The starting design is a 90-residue helical minibinder against subunit Rpo11 of DNA-directed RNA polymerase.

Target: MKVEILEYNGPEIKIKVDENHTLCNLLVDEIRRDKAVVVSTYKREHPLKNEFIILIKTRAKDTKKVLKEGIERTIERLNEFLKAFESS

Starting binder: SEAKRKRRQEIIDYYLEKFREKYGEVEPEELVENQDPNPSEEEADIRFAGIFLIRNGIKTPEQYLKANKKMMRQFKKLRRKLFGEADDNQ

Co-folded model of the target and the binder:
């Protein structure tokens, strides 16, 4: 996994990742649930490359904090799904 | 056991059914475009599970377990690459 921060200024962060649509989709959806977030989206940078751009904008909240919390909530949700499966 | 596997299959089928009831038949490429900015907790669970199952092509309990563990490792790696061990110090 390659990760690059392209832009960061506090309320805005732009990240390039080489991992899949699924990861990006789940992450931006989880981040969008934070009420401080104005924009949480991703797109494939080039049609023929496995490279994605994640863009997060907030009203004022630090986007690094938003991103960290979003990743942590996503991990928790995956773990909850795993536990539900293992306790069946 | 066969009973446990059947129940796990029912969980997979439940989320796929609920996702299709909410969003219809969508191609994996279209899932980003169907984002609800303010879903309820239940809607968020259904959307998350549906995207996870559909984009990973999950049809069986074995595929579910493998994909879940892999995805969790990928998010942990992302967290480590972006924030390192500084997250432990808050």
């Amino acid at each position: 996994m390659k990760v690059e921060i392209l832009e960061y200024n506090g309320p805005e962060i732009k990240i390039k990742v080489d991992e899949n649509h699924t990861l990006c989709n789940l992450l931006v959806d989880e981040i969008r649930r934070d009420k401080a977030v104005v924009v949480s989206t991703y797109k494939r940078e080039h049609p023929l490359k496995n490279e994605f751009i994640i863009l997060i904008k907030t009203r004022a909240k630090d986007t690094k904090k938003v991103l960290k919390e979003g990743i942590e909530r996503t991990i928790e949700r995956l773990n909850e799904f795993l536990k539900a499966f293992e306790s069946s | 056991s066969e009973a446990k596997r059947k129940r796990r299959q029912e969980i997979i089928d439940y989320y796929l059914e609920k996702f299709r009831e909410k969003y219809g038949e969508v191609e994996p490429e279209e899932l980003v475009e169907n984002q609800d900015p303010n879903p309820s907790e239940e809607e968020a669970d259904i959307r998350f599970a549906g995207i996870f199952l559909i984009r990973n092509g999950i049809k069986t309990p074995e595929q579910y377990l493998k994909a879940n563990k892999k995805m969790m490792r990928q998010f942990k790696k992302l967290r480590r690459k972006l924030f390192g061990e500084a997250d432990d110090n808050q």

The binder's helices 3 and 4 cover a hydrophobic target surface around L23, L26, I75, L78 and F81. Helix 1 rests on target F85, helix 2 touches target Y42, and charged residues on helix 3 pair with target D29, R33 and R77. All structures and effects here come from computer prediction rather than measurement.

## Mutant 1: position 45

The first swap is D to N at position 45, where the helix 3 aspartate forms a salt bridge with target R77. The predicted effect is neutral, so the starting design remains the running best. The asparagine hydrogen-bonds to the same arginine, which suggests the charge is dispensable.

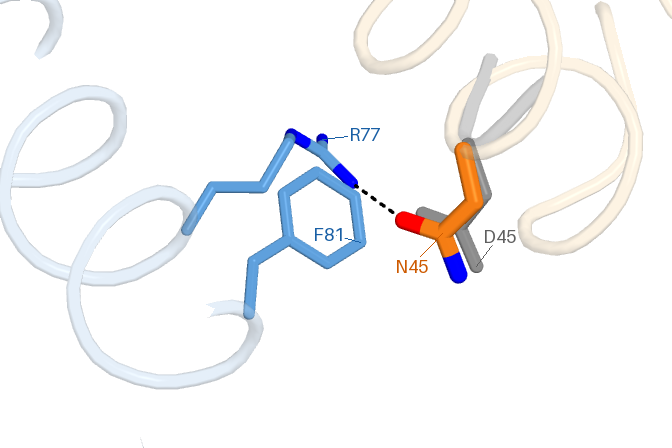
D to N at position 45 beside target R77 and F81, with the old side chain gray, the new one orange and target residues blue. In every panel, a dashed line is a polar contact in that particular model; the text counts only contacts that most of the models share.

## Mutant 2: position 83

F to Y at position 83 alters a helix 4 ring lying against target K64, L67 and K68. The modelled interface holds level, and the swap is dropped. Tyrosine hydrogen-bonds to the backbone of both lysines but loses L67, possibly an even trade.

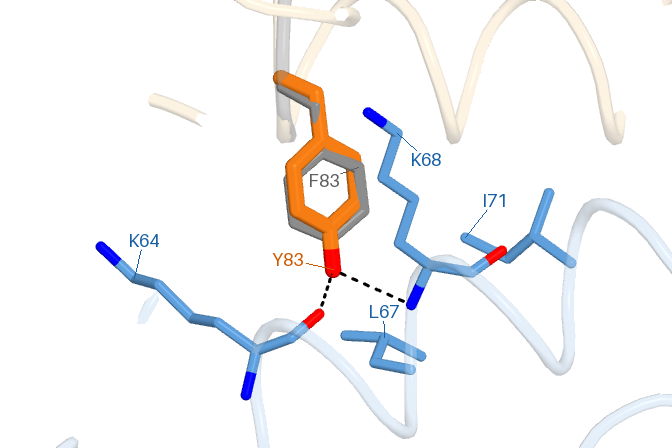
F to Y at position 83, with target K64, L67, K68 and I71.

## Mutant 3: position 35

Q to Y at position 35 replaces a loop glutamine that touches and hydrogen-bonds to target R32. There is no real predicted change, and the running best stays. The ring still leans on R32, perhaps making up for the lost bond.

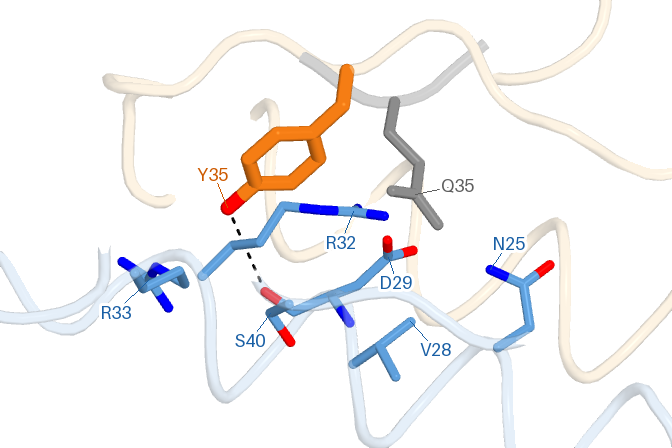
Q to Y at position 35, with target D29, R32 and R33 among its neighbours.

## Mutant 4: position 68

In helix 4, N to H at position 68 changes a side chain bonded to the backbone of target L78. The modelled interface is about as good as before, so asparagine stays. Histidine keeps the bond and adds packing on target L78 and L82, but losses elsewhere, including binder F48 against target F81, may offset this.

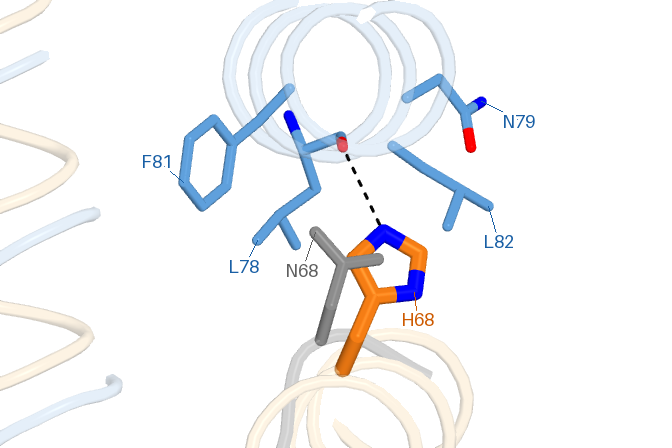
N to H at position 68, near target L78, N79, F81 and L82.

## Mutant 5: position 55

Next is R to Q at position 55 in helix 3. The arginine lies against target H21 and T22 and hydrogen-bonds to N25. The predicted effect is positive, and this mutant becomes the running best.

Glutamine keeps the bond to N25 and adds bonds to the side chain and backbone of T22. Helix 2 also gains contacts with target H21, N25 and T41. A shorter, neutral amide probably fits this polar patch better and lets the neighbouring helix settle in.

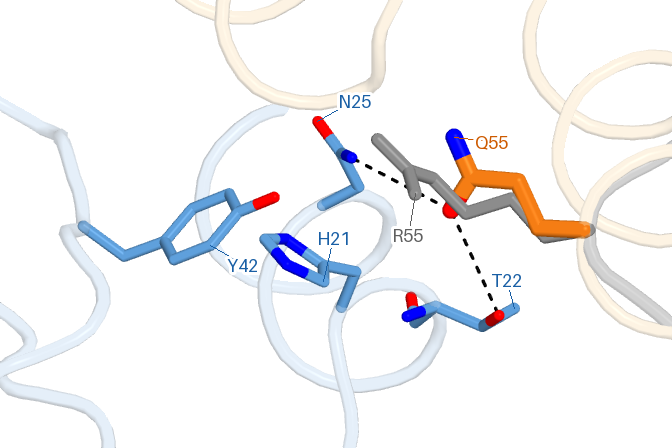
R to Q at position 55, facing target H21, T22 and N25.

## Mutant 6: positions 28 and 29

This mutant combines P to E at position 28 with E to Q at position 29. Both original helix 2 residues touch target H21, and the proline's backbone bonds to target N25. The modelled interface deteriorates, and the pair is discarded.

Neither new residue holds a steady contact, and binder V32 leaves target T41 and Y42. Losing the rigid proline may unseat the helix, though the two swaps cannot be separated.

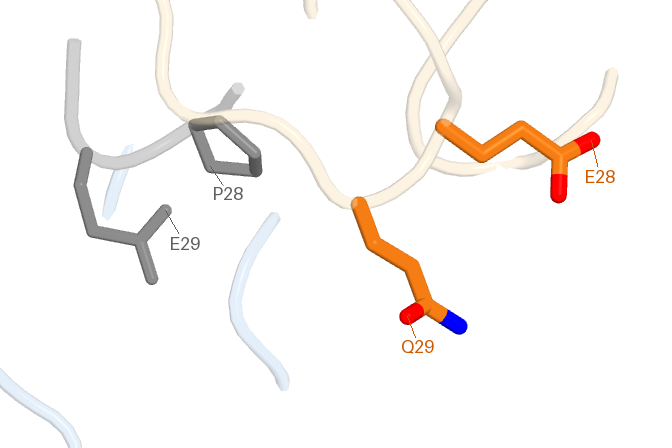
P to E at position 28 and E to Q at position 29, with the old binder overlaid on the new pose and no target residue close enough to draw.

## Mutant 7: positions 11 and 48

I to V at position 11 comes with F to L at position 48. The helix 1 isoleucine only grazes target S88, while the helix 3 phenylalanine sits among target L26, T74, R77, L78 and F81. The predicted effect is strongly negative, so neither is kept.

Valine has no stable contact, and leucine no longer reaches T74 or L78. An underfilled hydrophobic pocket is the likeliest cause, although the valine may contribute.

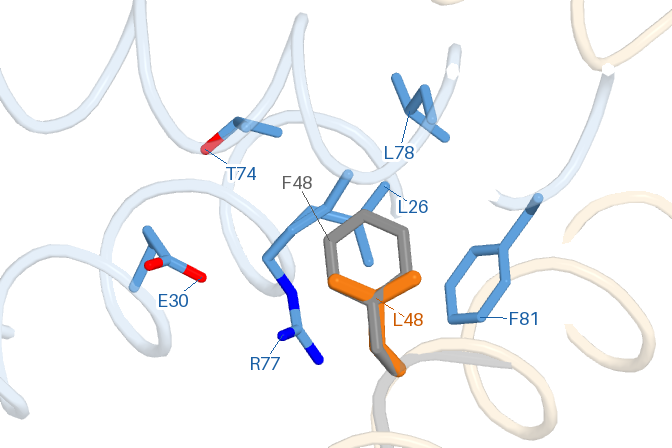
F to L at position 48, surrounded by target L26, T74, R77, L78 and F81.

## Mutant 8: positions 8 and 52

Here the swaps are R to P at position 8 and F to M at position 52. The helix 1 arginine rests on target F85 and bonds to its backbone, and the helix 3 phenylalanine touches target L78. The modelled interface improves, and both swaps join Q55 in the running best.

Proline gives up the hydrogen bond but packs against F85 and S88, while methionine reaches target L26 as well as L78. Proline may steady the start of its helix, and flexible methionine may fit better between the leucines. Neither can be credited alone.

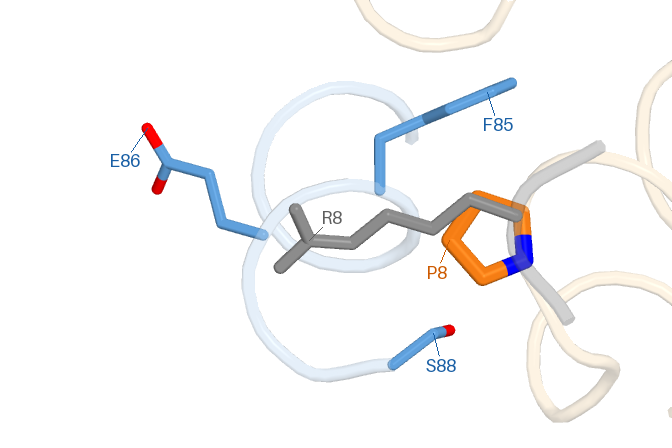
R to P at position 8, next to target F85, E86 and S88.

## Mutant 9: position 75

F to L at position 75 shrinks a helix 4 side chain touching target L23, L26, L27, T74, I75 and L78. The predicted effect is negligible, and phenylalanine stays. Leucine retains only L23, T74 and I75, so the contacts do not explain this tolerance.

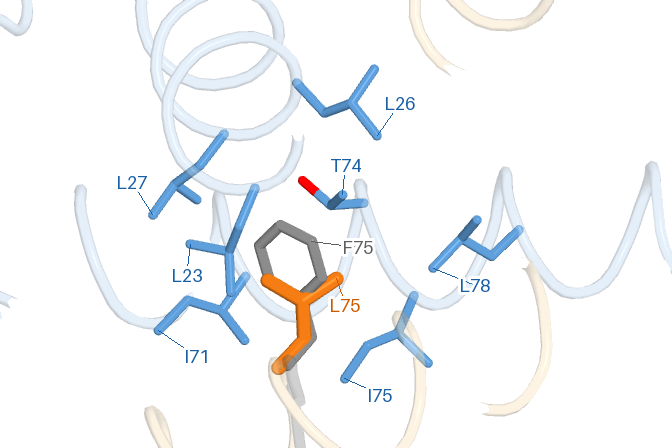
F to L at position 75, among target L23, L26, L27, T74, I75 and L78.

## Mutant 10: position 35

Q to Y at position 35 returns on the current running best, where the glutamine touches target R32 and bonds to the backbone of target S40. Again the modelled interface holds steady and the swap is dropped. Tyrosine keeps only the R32 contact, so this loop's hydrogen bond appears optional.

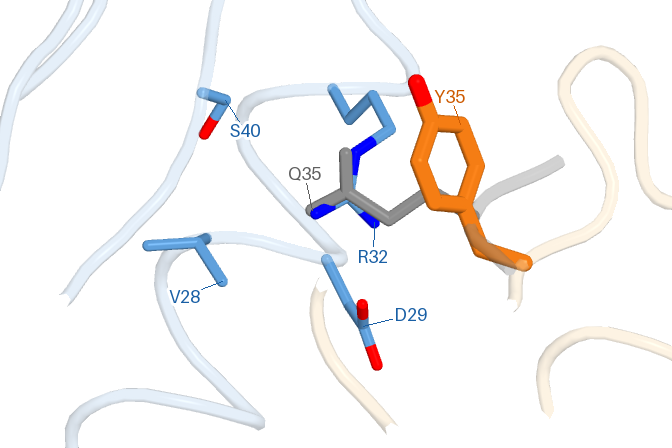
Q to Y at position 35, with target V28, D29, R32 and S40.

## Mutant 11: position 79

R to K at position 79 replaces a helix 4 arginine that lies on target I71 and pairs with E72. With a neutral predicted effect, the running best stands. Lysine preserves both interactions and also touches target K68, so either long, positive side chain seems to serve.

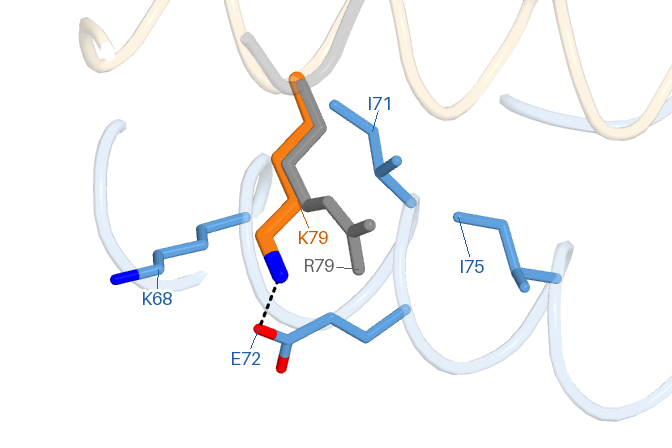
R to K at position 79, alongside target K68, I71 and E72.

## Mutant 12: position 83

F to D at position 83 removes the ring resting on target K64, L67 and K68. The modelled interface is essentially unchanged, and the swap is not adopted. Aspartate merely brushes K68. Since tyrosine is also tolerated, this end of helix 4 probably contributes little.

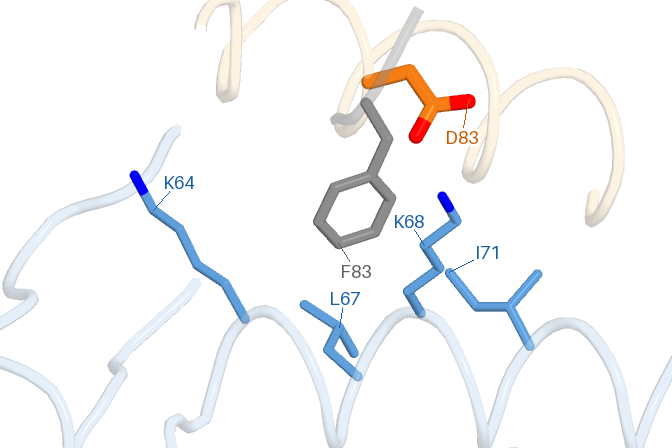
F to D at position 83, with target K64, L67, K68 and I71.

## Mutant 13: positions 47 and 49

Helix 3 takes R to Q at position 47 and A to D at position 49. The arginine forms a salt bridge with target D29, and the alanine sits against target F81. The modelled interface deteriorates sharply, and both swaps are discarded.

Glutamine hardly reaches D29, and aspartate puts a negative charge against the F81 ring. The broken ion pair, the charge on a hydrophobic surface, or both could be responsible.

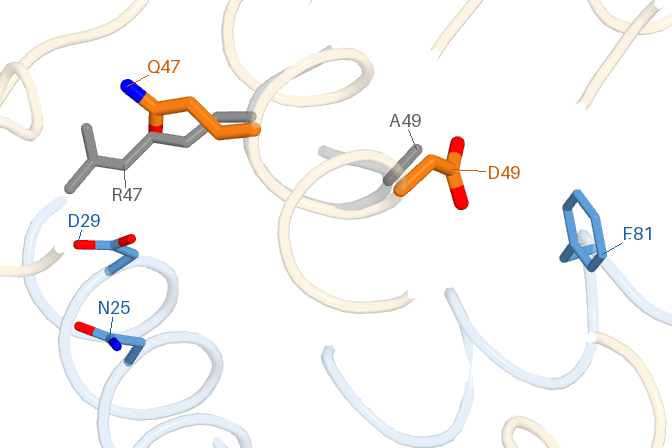
R to Q at position 47 and A to D at position 49, near target N25, D29 and F81.

## Mutant 14: positions 72 and 78

Helix 4 receives M to H at position 72 and L to M at position 78. The original methionine touches target L78 and N79, and the leucine touches target M1, V3 and I71. The predicted effect is neutral, leaving the running best in place. Histidine stays on target L78 and hydrogen-bonds to N79, while the new methionine trades V3 for target L23. Coverage seems broadly preserved.

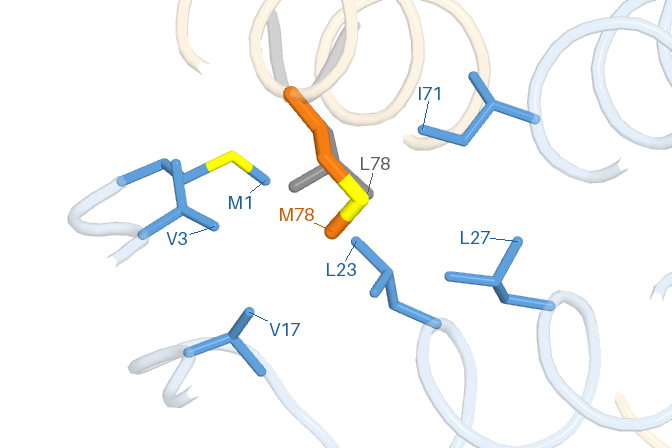
L to M at position 78, with target M1, V3, L23 and I71.

## Mutant 15: positions 4 and 31

K to R at position 4 accompanies L to K at position 31. The loop lysine pairs with target E80 and touches F81 and A84, while the helix 2 leucine skims target N25. The predicted effect is negative, so neither is carried forward.

Arginine keeps the salt bridge but leaves F81 and approaches the like-charged target R77. The new lysine bonds to target T41 and Y42, while binder V32 loses both. Charge repulsion or a displaced helix 2 could outweigh the new bonds.

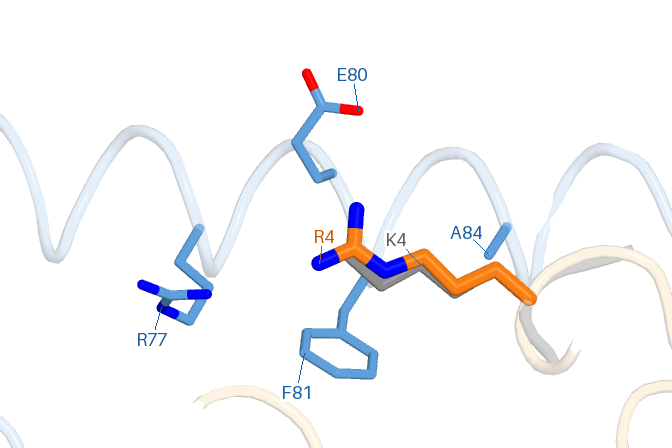
K to R at position 4, near target R77, E80, F81 and A84.

## Mutant 16: positions 8 and 39

P to Q at position 8 is paired with P to E at position 39. The first proline touches target F85 and S88, and the second, in a loop, touches target R33. The modelled interface neither improves nor deteriorates, and both prolines stay. Glutamine bonds to the F85 backbone and glutamate forms a salt bridge with R33, perhaps balancing packing lost elsewhere.

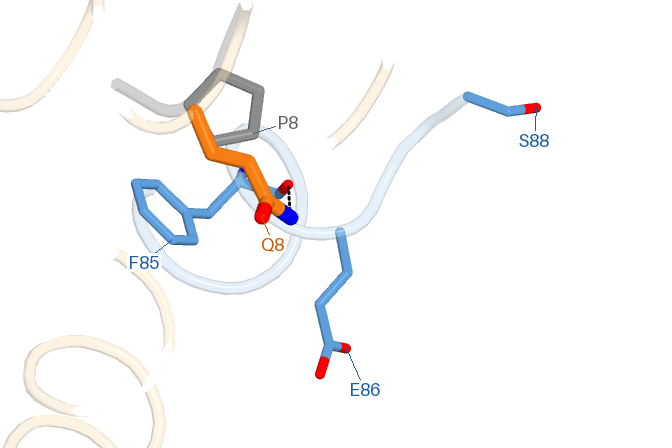
P to Q at position 8, beside target F85, E86 and S88.

## The resulting design

The overall best is mutant 8, carrying P8, M52 and Q55. Its modelled interface is greatly improved over the start and is predicted with confidence.

Final binder: SEAKRKRPQEIIDYYLEKFREKYGEVEPEELVENQDPNPSEEEADIRFAGIMLIQNGIKTPEQYLKANKKMMRQFKKLRRKLFGEADDNQ

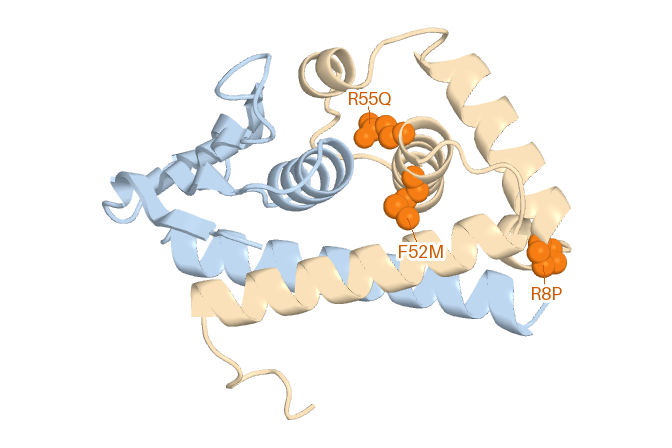
The final complex, with the target pale blue, the binder pale orange and side chains that differ from the start as orange spheres.

## What this target wants

The predictions favor hydrophobic coverage of target L23, L26, L78 and F81, with a large ring at binder position 48, methionine at 52 and a nonpolar side chain at 75, where leucine suffices. Binder positions 8, 11, 12, 61, 64 and 65 cover target F85. At the polar edge, the clearest single-swap evidence supports a neutral amide at binder position 55, bonding to target T22.

They also favor keeping binder R47 opposite target D29, a small uncharged residue at 49, and helix 2 seated through P28, E29 and V32. The changes to avoid are shrinking position 48, neutralizing 47, adding charge at 49, disturbing helix 2 and bringing positive charge near target R77, though each was tested only alongside another swap. Binder positions 35, 45, 68, 79 and 83 tolerate the substitutions tried, and extra hydrogen bonds alone do not reliably improve the modelled interface.